What makes a minibinder better against a bacterial SET domain protein?

The target is a SET domain-containing protein from bacteria, and the sequence shown may be just one domain of it. SET domains are best known as lysine methyltransferases. The binder is a 93-residue minibinder. Structures and binding calls alike come out of computation here; nobody has measured them.

Target sequence: MVYSAFVSDKKQKETKKFQVKRASRGAGLGLYTIAPFKKESFVIEYIGPVITSTKADKKGGKYLFDINSRWTIDGTIRSNIARYINHSCRPNCEAKVRGKLVKIYARRNISAGEELNYDYGKEYFDEFIKPIGCKCDACIKNHAADTQ

Starting binder sequence: MTQEEARERALRLIRRARREPVDFDELFHAYLAAEEAGLRDPRVLRRLYQLMVEAKAREPDGQPPSLRRFNRARDYFERANGVDIREVPVEEV

Predicted structure:
């Protein structure tokens, strides 16, 4: 068995579990699943170099994921497609910090074709999402129902 | 960098923001430079902070929810001026 060819085929198959495309409402990109996920199963990892939070502050960029006061993931690398996961007020996923890793888990059964999302947290929501209006599916559907 | 130099850098960005959008990183780095210089001017810092909030709100969706840089800016302002920056009204500078 040619080791290189075998590893390449497995890696290609796993990277085709997700699709990045324009989110349904509010413009911008989102991450969609091709495969279904069971409640509490692992979905995807938010990956990148782990750097000190002080270095992250100096570096800047919009794909920094806080681990804690000391450590930050620099998720700028192209293979980190988890960076496209949007906020939802009624999320299907949850981001969990496991050591210096950030892993995304299903909060419920997720069907093939769904957009993945997680709750960005109340403080972030109140500061940056609420004032301009939340564009997650749950909020868009509620607004449309209210106006009818 | 001196406090006055940090103040002038901040004022140039504030004036530019009246004409065109200014990126979050540029605003935060000016705030960080003010912190490193020991500049405490609450009117300038409050205005920079407001511009940082506005710049963040203009960024595309699909970003991880990071509050660290805002928390750092708030913590410095409170150490320097004794109050939460969000409670200070925004004034022209």
């Amino acid at each position: 068995m040619v080791y290189s060819a075998f590893v390449s085929d497995k890696k290609q198959k796993e990277t085709k579990k997700f699709q990045v495309k324009r989110a349904s409402r509010g413009a911008g990109l989102g991450l969609y699943t091709i495969a279904p996920f069971k409640k509490e199963s692992f979905v995807i990892e938010y990956i990148g170099p782990v750097i000190t939070s002080t270095k992250a502050d100096k570096k800047g960029g919009k794909y920094l994921f806080d681990i804690n006061s000391r450590w930050t993931i620099d998720g700028t690398i192209r293979s980190n497609i988890a960076r496209y996961i949007n906020h939802s007020c009624r999320p299907n996923c949850e981001a969990k910090v496991r050591g210096k890793l950030v892993k995304i888990y299903a909060r419920r059964n997720i069907s093939a074709g769904e957009e993945l999302n997680y709750d960005y947290g109340k403080e972030y929501f109140d500061e940056f999402i609420k004032p301009i209006g939340c564009k997650c599916d749950a909020c868009i559907k509620n607004h449309a129902a209210d106006t009818q | 960098m001196t406090q006055e130099e940090a103040r002038e850098r901040a004022l140039r960005l504030i004036r530019r923001a009246r004409r065109e959008p200014v990126d979050f990183d540029e605003l935060f780095h000016a705030y960080l430079a003010a912190e490193e210089a020991g500049l405490r001017d609450p009117r300038v810092l409050r205005r920079l902070y407001q511009l940082m909030v506005e710049a963040k709100a203009r960024e595309p969706d699909g970003q991880p929810p990071s509050l660290r840089r805002f928390n750092r800016a708030r913590d410095y302002f409170e150490r320097a001026n004794g109050v939460d920056i969000r409670e200070v009204p925004v004034e022209e500078v």

In the starting model, three binder helices and a loop sit on the target. On helix 2, Asp25 bonds to the backbone of target Gly61 and Glu36 pairs with target Lys58. On helix 3, Val53 and Lys56 pack on target Phe128. The loop from Gly62 to Ser66 runs along target Lys62 to Asp66, and helix 4 adds Leu67 against target Tyr124 and Phe128, plus Arg68 and Arg72 paired with target Asp57. Each mutant below is built on the running best at that point.

1. This mutant combines proline 65 to serine, leucine 67 to tyrosine and arginine 69 to glutamate. Pro65 packs on target Tyr118, Tyr120 and Tyr124; Leu67 packs on target Glu123, Tyr124 and Phe128; Arg69 lies on target Asp57 and its side chain bonds to the backbone of Gly61. Carrying all three, the binder is predicted to bind far worse than the running best, so the start stays. The model gives no trustworthy placement, so there are no new contacts to read. One likely factor is Glu69, which puts a negative charge where a positive one faced Asp57.

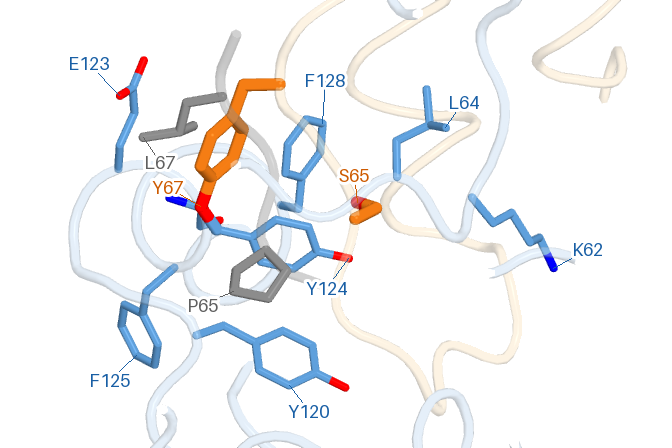
Leucine 67 to tyrosine and proline 65 to serine near target Tyr120, Tyr124 and Phe128, with old side chains gray, new ones orange and target residues blue. In every panel, a dashed line is a polar contact in that particular model; the text goes by what most predictions agree on, which may be fewer bonds.

2. Here the substitutions are leucine 67 to glutamine and arginine 69 to phenylalanine. The old residues are the same Leu67, on the Tyr124 and Phe128 patch, and Arg69, beside target Asp57 and Gly61. With both changed, the binder is predicted to hold the target much less firmly, and neither is kept. Again the pose can't be trusted. Phenylalanine has no polar group to replace arginine's bond to the Gly61 backbone, and glutamine is a polar swap on a largely greasy patch; either could contribute.

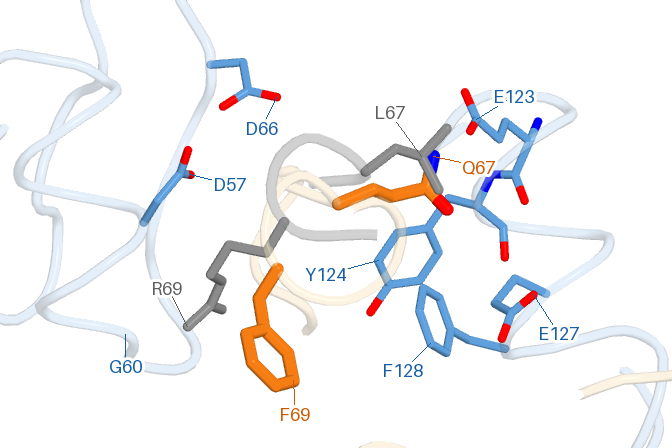
Leucine 67 to glutamine and arginine 69 to phenylalanine near target Asp57, Gly60, Tyr124 and Phe128.

3. The next mutant pairs arginine 69 to alanine with arginine 72 to lysine. Arg69 does the job described above, and Arg72, one turn along helix 4, forms a salt bridge with target Asp57. What the pair does, basically, is reduce predicted binding by a large margin, so the running best is unchanged. No reliable pose comes back. Lysine keeps the positive charge at 72, so the loss of arginine's polar group at 69 is the more obvious suspect, though the two aren't separated.

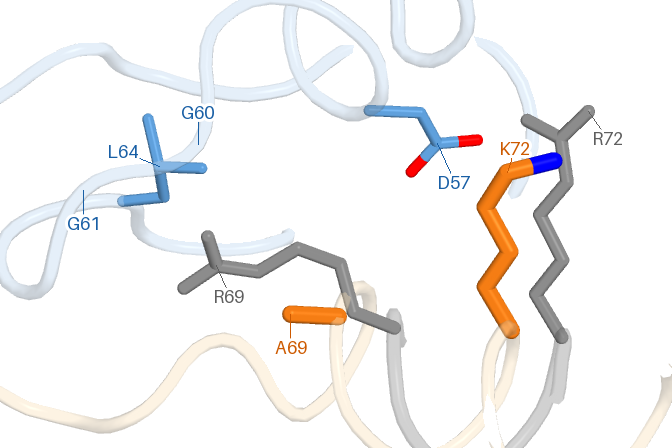
Arginine 69 to alanine and arginine 72 to lysine near target Asp57, Gly60 and Gly61.

4. Now aspartate 25 to glutamate joins leucine 67 to glutamate. Asp25 packs on target Gly60 and its side chain bonds to the backbone of Gly61; Leu67 sits on target Glu123, Tyr124 and Phe128. Here the double substitution lowers predicted binding sharply, and the running best stands. The new side chains have no dependable position. Glu67 would bring a negative charge up to target Glu123, a plausible source of repulsion. Glu25 keeps its charge but is longer, and its share is unknown.

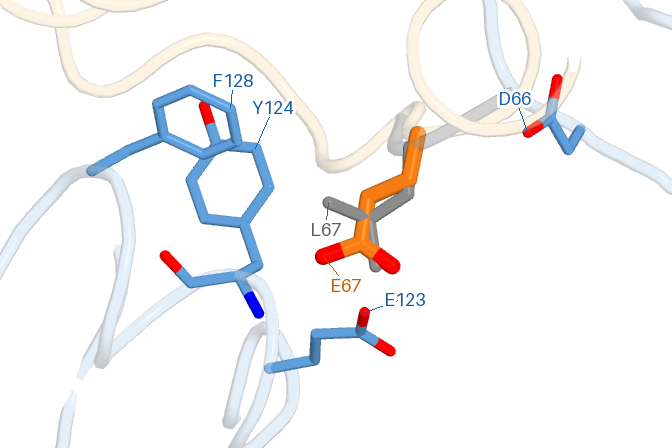
Leucine 67 to glutamate near target Glu123, Tyr124 and Phe128.

5. This one carries lysine 56 to arginine, proline 60 to glutamate and arginine 68 to phenylalanine. Lys56 packs on target Tyr124 and Phe128, Pro60 makes only slight contact with target Lys62, and Arg68 packs on target Ser53 and pairs with Asp57. Lysine 56 to arginine, proline 60 to glutamate, arginine 68 to phenylalanine — predicted call: much worse, and none is carried forward. The complex isn't placed with confidence. Phenylalanine can't form a salt bridge with Asp57, which may be part of it, but the trio can't be untangled.

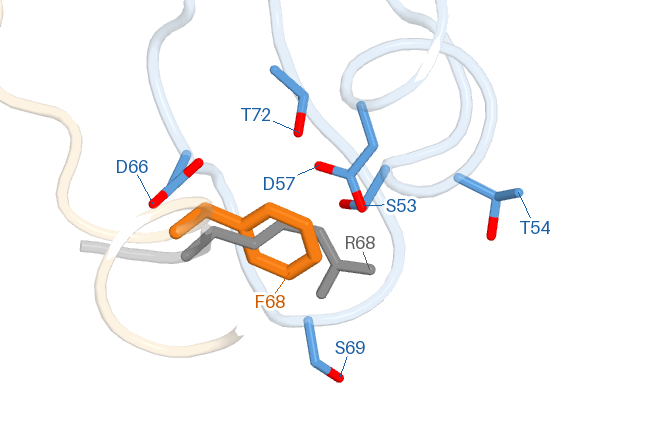
Arginine 68 to phenylalanine near target Ser53, Asp57 and Asp66.

6. Glutamate 36 to isoleucine comes with lysine 56 to asparagine. Glu36 forms a salt bridge with target Lys58, while Lys56 lies over target Tyr124 and Phe128. The predicted grip of this variant on the target loosens a great deal, and the running best is still the start. There's no usable pose to inspect. Isoleucine has no charge to offer Lys58, and asparagine is shorter than lysine, so both old contacts are probably at risk.

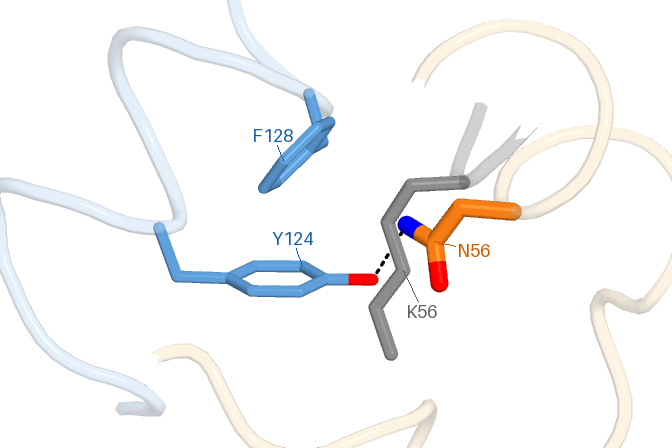
Lysine 56 to asparagine near target Tyr124 and Phe128.

7. Next come proline 64 to alanine, glutamate 78 to arginine and asparagine 81 to histidine. Pro64 packs on target Tyr46, Tyr63, Leu64 and Phe65; Glu78 and Asn81, further along helix 4, have no steady target contact. Carrying these three, the binder is predicted to bind better than the running best, and all three are kept. Ala64 gives up Tyr46 but gains a backbone-to-backbone hydrogen bond with target Lys62. Gln63 also bonds to Tyr124, and Pro65 now reaches Phe65. Alanine has the backbone N–H that proline lacks, which may help here. Arg78 and His81 still touch nothing steadily, so their share is unclear.

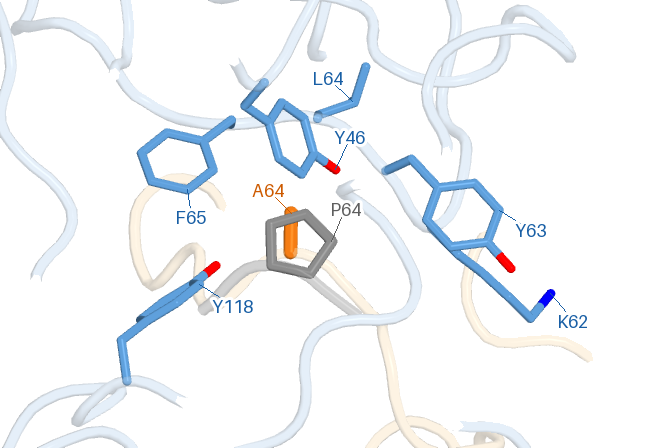
Proline 64 to alanine near target Tyr46, Lys62, Leu64 and Phe65.

8. Serine 66 to tyrosine is combined with arginine 68 to lysine. Ser66 hydrogen-bonds to target Asp66; Arg68 packs on target Ser53, pairs with Asp57 and bonds through its side chain to the backbone of Ser69. With both in place, the binder is predicted to hold the target far less firmly, and neither is kept. The pose is unreliable. Lysine 68 retains the charge, so the much larger tyrosine in serine's place may be the bigger problem, but that's a guess.

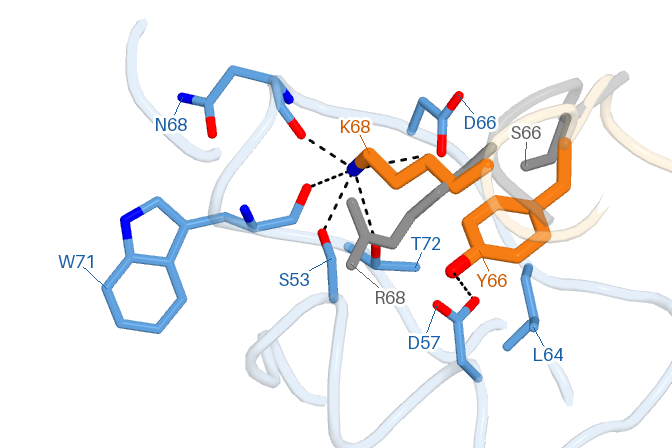
Arginine 68 to lysine and serine 66 to tyrosine near target Ser53, Asp57 and Asp66.

9. This mutant has phenylalanine 28 to leucine, proline 65 to isoleucine and leucine 67 to methionine. Phe28 packs on target Asp57, Pro65 on target Phe65, Tyr118, Tyr120 and Tyr124, and Leu67 on Glu123, Tyr124 and Phe128. What the trio does, basically, is cut predicted binding heavily; the running best is unchanged. No new contacts can be trusted. All three replacements are still hydrophobic, so lost greasiness is a poor explanation. Shape may matter, but the contacts don't settle it.

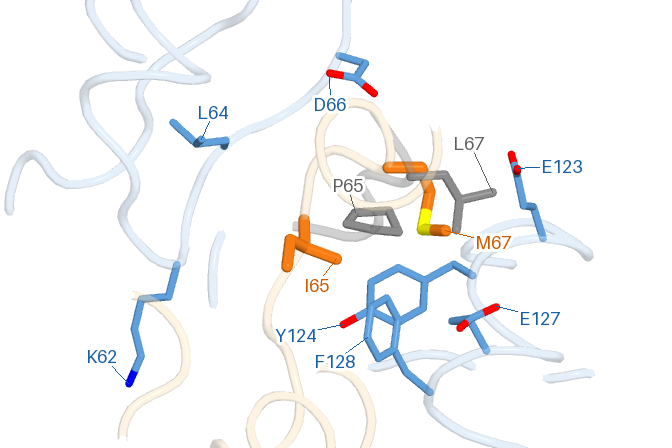
Leucine 67 to methionine and proline 65 to isoleucine near target Leu64, Tyr124 and Phe128.

10. Aspartate 25 to isoleucine goes in with histidine 29 to aspartate. Asp25 holds the Gly60–Gly61 stretch, and the His29 side chain bonds to the backbone of target Asp57 and Lys58. Here the two substitutions lower predicted binding by a wide margin, and neither is carried forward. The model can't place the complex convincingly. Isoleucine has no polar side-chain group to bond to the Gly61 backbone, which probably hurts; the effect of Asp29 can't be told apart.

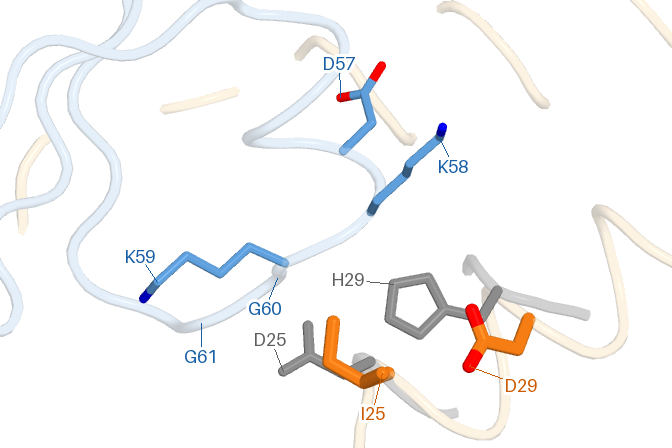
Aspartate 25 to isoleucine and histidine 29 to aspartate near target Asp57, Lys58, Gly60 and Gly61.

11. The substitutions are aspartate 61 to threonine and proline 65 to glutamine. In the running best, Asp61 packs on target Ala27 and Asn86, and Pro65 sits among Phe65, Tyr118, Tyr120 and Tyr124. Aspartate 61 to threonine with proline 65 to glutamine — predicted call: worse, and the running best stays. This time the pose is readable. Thr61 only grazes its neighbours, and Gln65 keeps just a light touch on Leu64 and Tyr124. Binder Glu36 also loses target Lys58, though Ala57 gains Ile132. Flexible, polar glutamine is probably a poorer match for those aromatic rings.

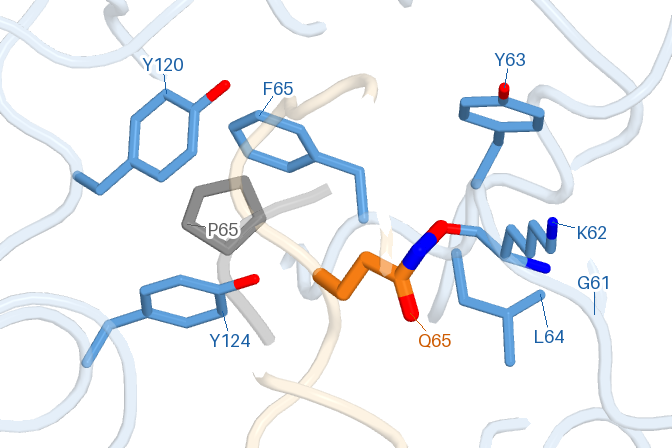
Proline 65 to glutamine near target Leu64, Phe65, Tyr120 and Tyr124.

12. Leucine 32 to phenylalanine is paired with glutamate 36 to leucine. Leu32 has no steady contact in the running best, while Glu36 pairs with target Lys58. The predicted grip of this variant on the target loosens, and neither substitution is kept. Phe32 and Leu36 both lack steady contacts; Arg68 picks up some packing on target Asp66. The likely reason is the lost salt bridge, since leucine carries no charge to pair with Lys58.

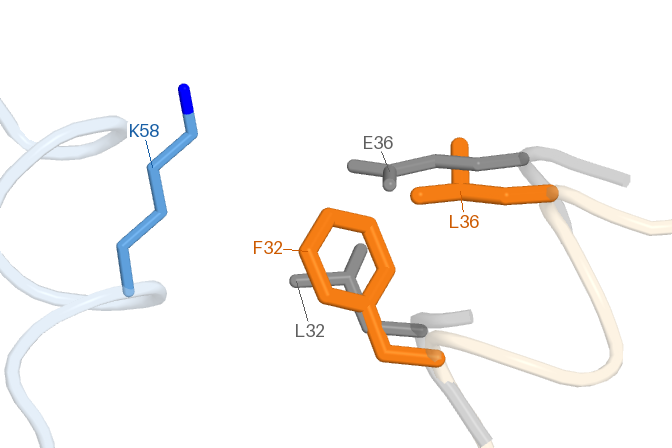
Leucine 32 to phenylalanine and glutamate 36 to leucine near target Lys58.

13. Now valine 53 to glutamate and aspartate 61 to tryptophan. Val53 packs on target Phe128, and Asp61 on Ala27 and Asn86. Carrying both, the binder is predicted to bind worse than the running best, which stays put. Trp61 gathers a broad set of contacts, including target His87, Ile129 and Lys135, yet Ala64 loses its backbone bond with Lys62. Glu53 ends up near target Glu127, and that like-charge pairing is a reasonable suspect. More contact at 61 doesn't rescue the pair.

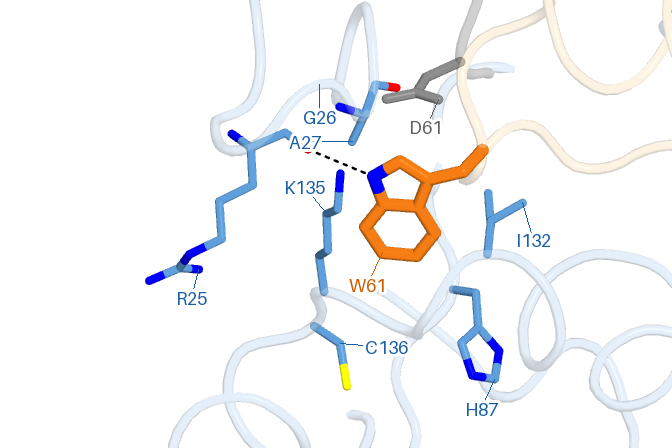
Aspartate 61 to tryptophan near target Ala27, His87, Lys135 and Cys136, with the old binder laid onto the new pose.

14. Phenylalanine 28 to tyrosine is joined by histidine 29 to asparagine. Phe28 packs on target Asp57, and His29 bonds to the backbone of Asp57 and Lys58. With these two, the binder is predicted to hold the target much less firmly, and the running best remains. Tyr28 has only a faint contact with Asp57, and Asn29 has nothing steady. The salt bridges from Glu36 to Lys58 and from Arg72 to Asp57 go too. Asparagine is smaller than histidine and may not reach the same backbone.

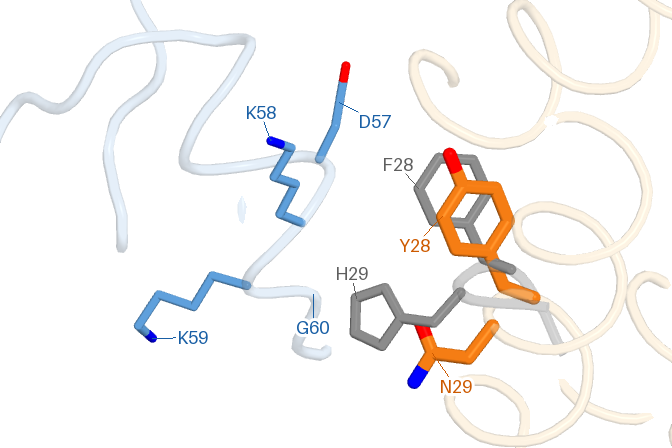
Histidine 29 to asparagine and phenylalanine 28 to tyrosine near target Asp57, Lys58 and Gly60.

15. Leucine 32 to phenylalanine appears again, this time with alanine 57 to aspartate. Leu32 has no steady contact; the binder's Ala57 lightly touches target Phe128 and Ile132. What the combination does, basically, is reduce predicted binding severely, so neither is carried forward. The pose isn't dependable. Putting a charged side chain against two hydrophobic residues is the likeliest trouble, though Phe32 isn't cleared by this.

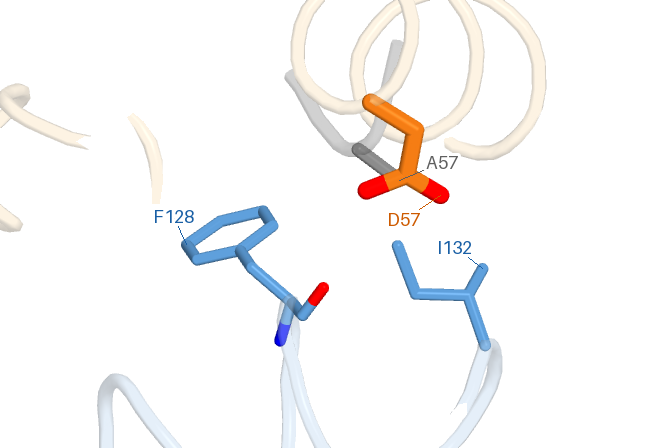
Alanine 57 to aspartate near target Phe128 and Ile132.

16. Alanine 6 to valine comes with lysine 56 to arginine. Ala6, on helix 1, has no steady contact, and Lys56 packs on target Phe128 in the running best. Here the pair raises predicted binding, and both are kept. Arg56 packs on Tyr124 as well as Phe128, and Pro60 gains a backbone hydrogen bond to Tyr124 and packing on Phe128 and Ile129. Gln63 loses its bond to Tyr124. Arginine's flat, charged end suits aromatic rings, which may explain part of the gain; Val6 still touches nothing steadily.

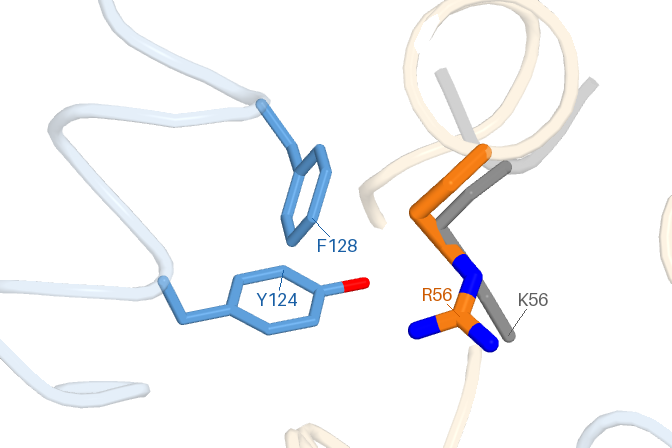
Lysine 56 to arginine near target Tyr124 and Phe128.

The overall best is therefore this last mutant, with alanine 6 to valine, lysine 56 to arginine, proline 64 to alanine, glutamate 78 to arginine and asparagine 81 to histidine. It is predicted to bind far better than the start.

Final binder sequence: MTQEEVRERALRLIRRARREPVDFDELFHAYLAAEEAGLRDPRVLRRLYQLMVEARAREPDGQAPSLRRFNRARDYFRRAHGVDIREVPVEEV

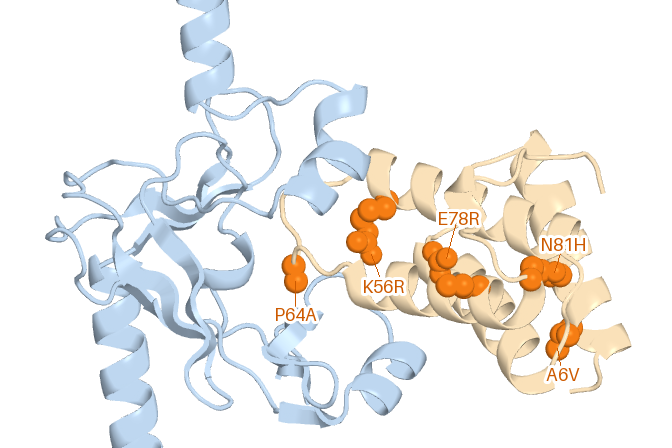
The whole final complex, with the target pale blue, the binder pale orange and the side chains that differ from the start as orange spheres.

So what does this target want from a binder? The predictions favor positive charge facing target Asp57, with arginine at 68, 69 and 72, and a negative partner for Lys58 at Glu36. They also favor Asp25 and His29, whose side chains bond to the target's backbone. Against Tyr124 and Phe128 they favor leucine at 67, valine at 53 and arginine at 56, with proline at 65 among the tyrosines. At 64, small alanine goes with a backbone bond to Lys62.

What to avoid, on the same predictions, is negative charge near Glu123 and Glu127, uncharged residues at 36, and replacements at 67: tyrosine, glutamine, glutamate and methionine all come with large losses. Every mutant here changes more than one residue, though, so these are leads rather than isolated effects. Arginine 56 shows why: it appears in one much worse combination and in the final design, so its company matters.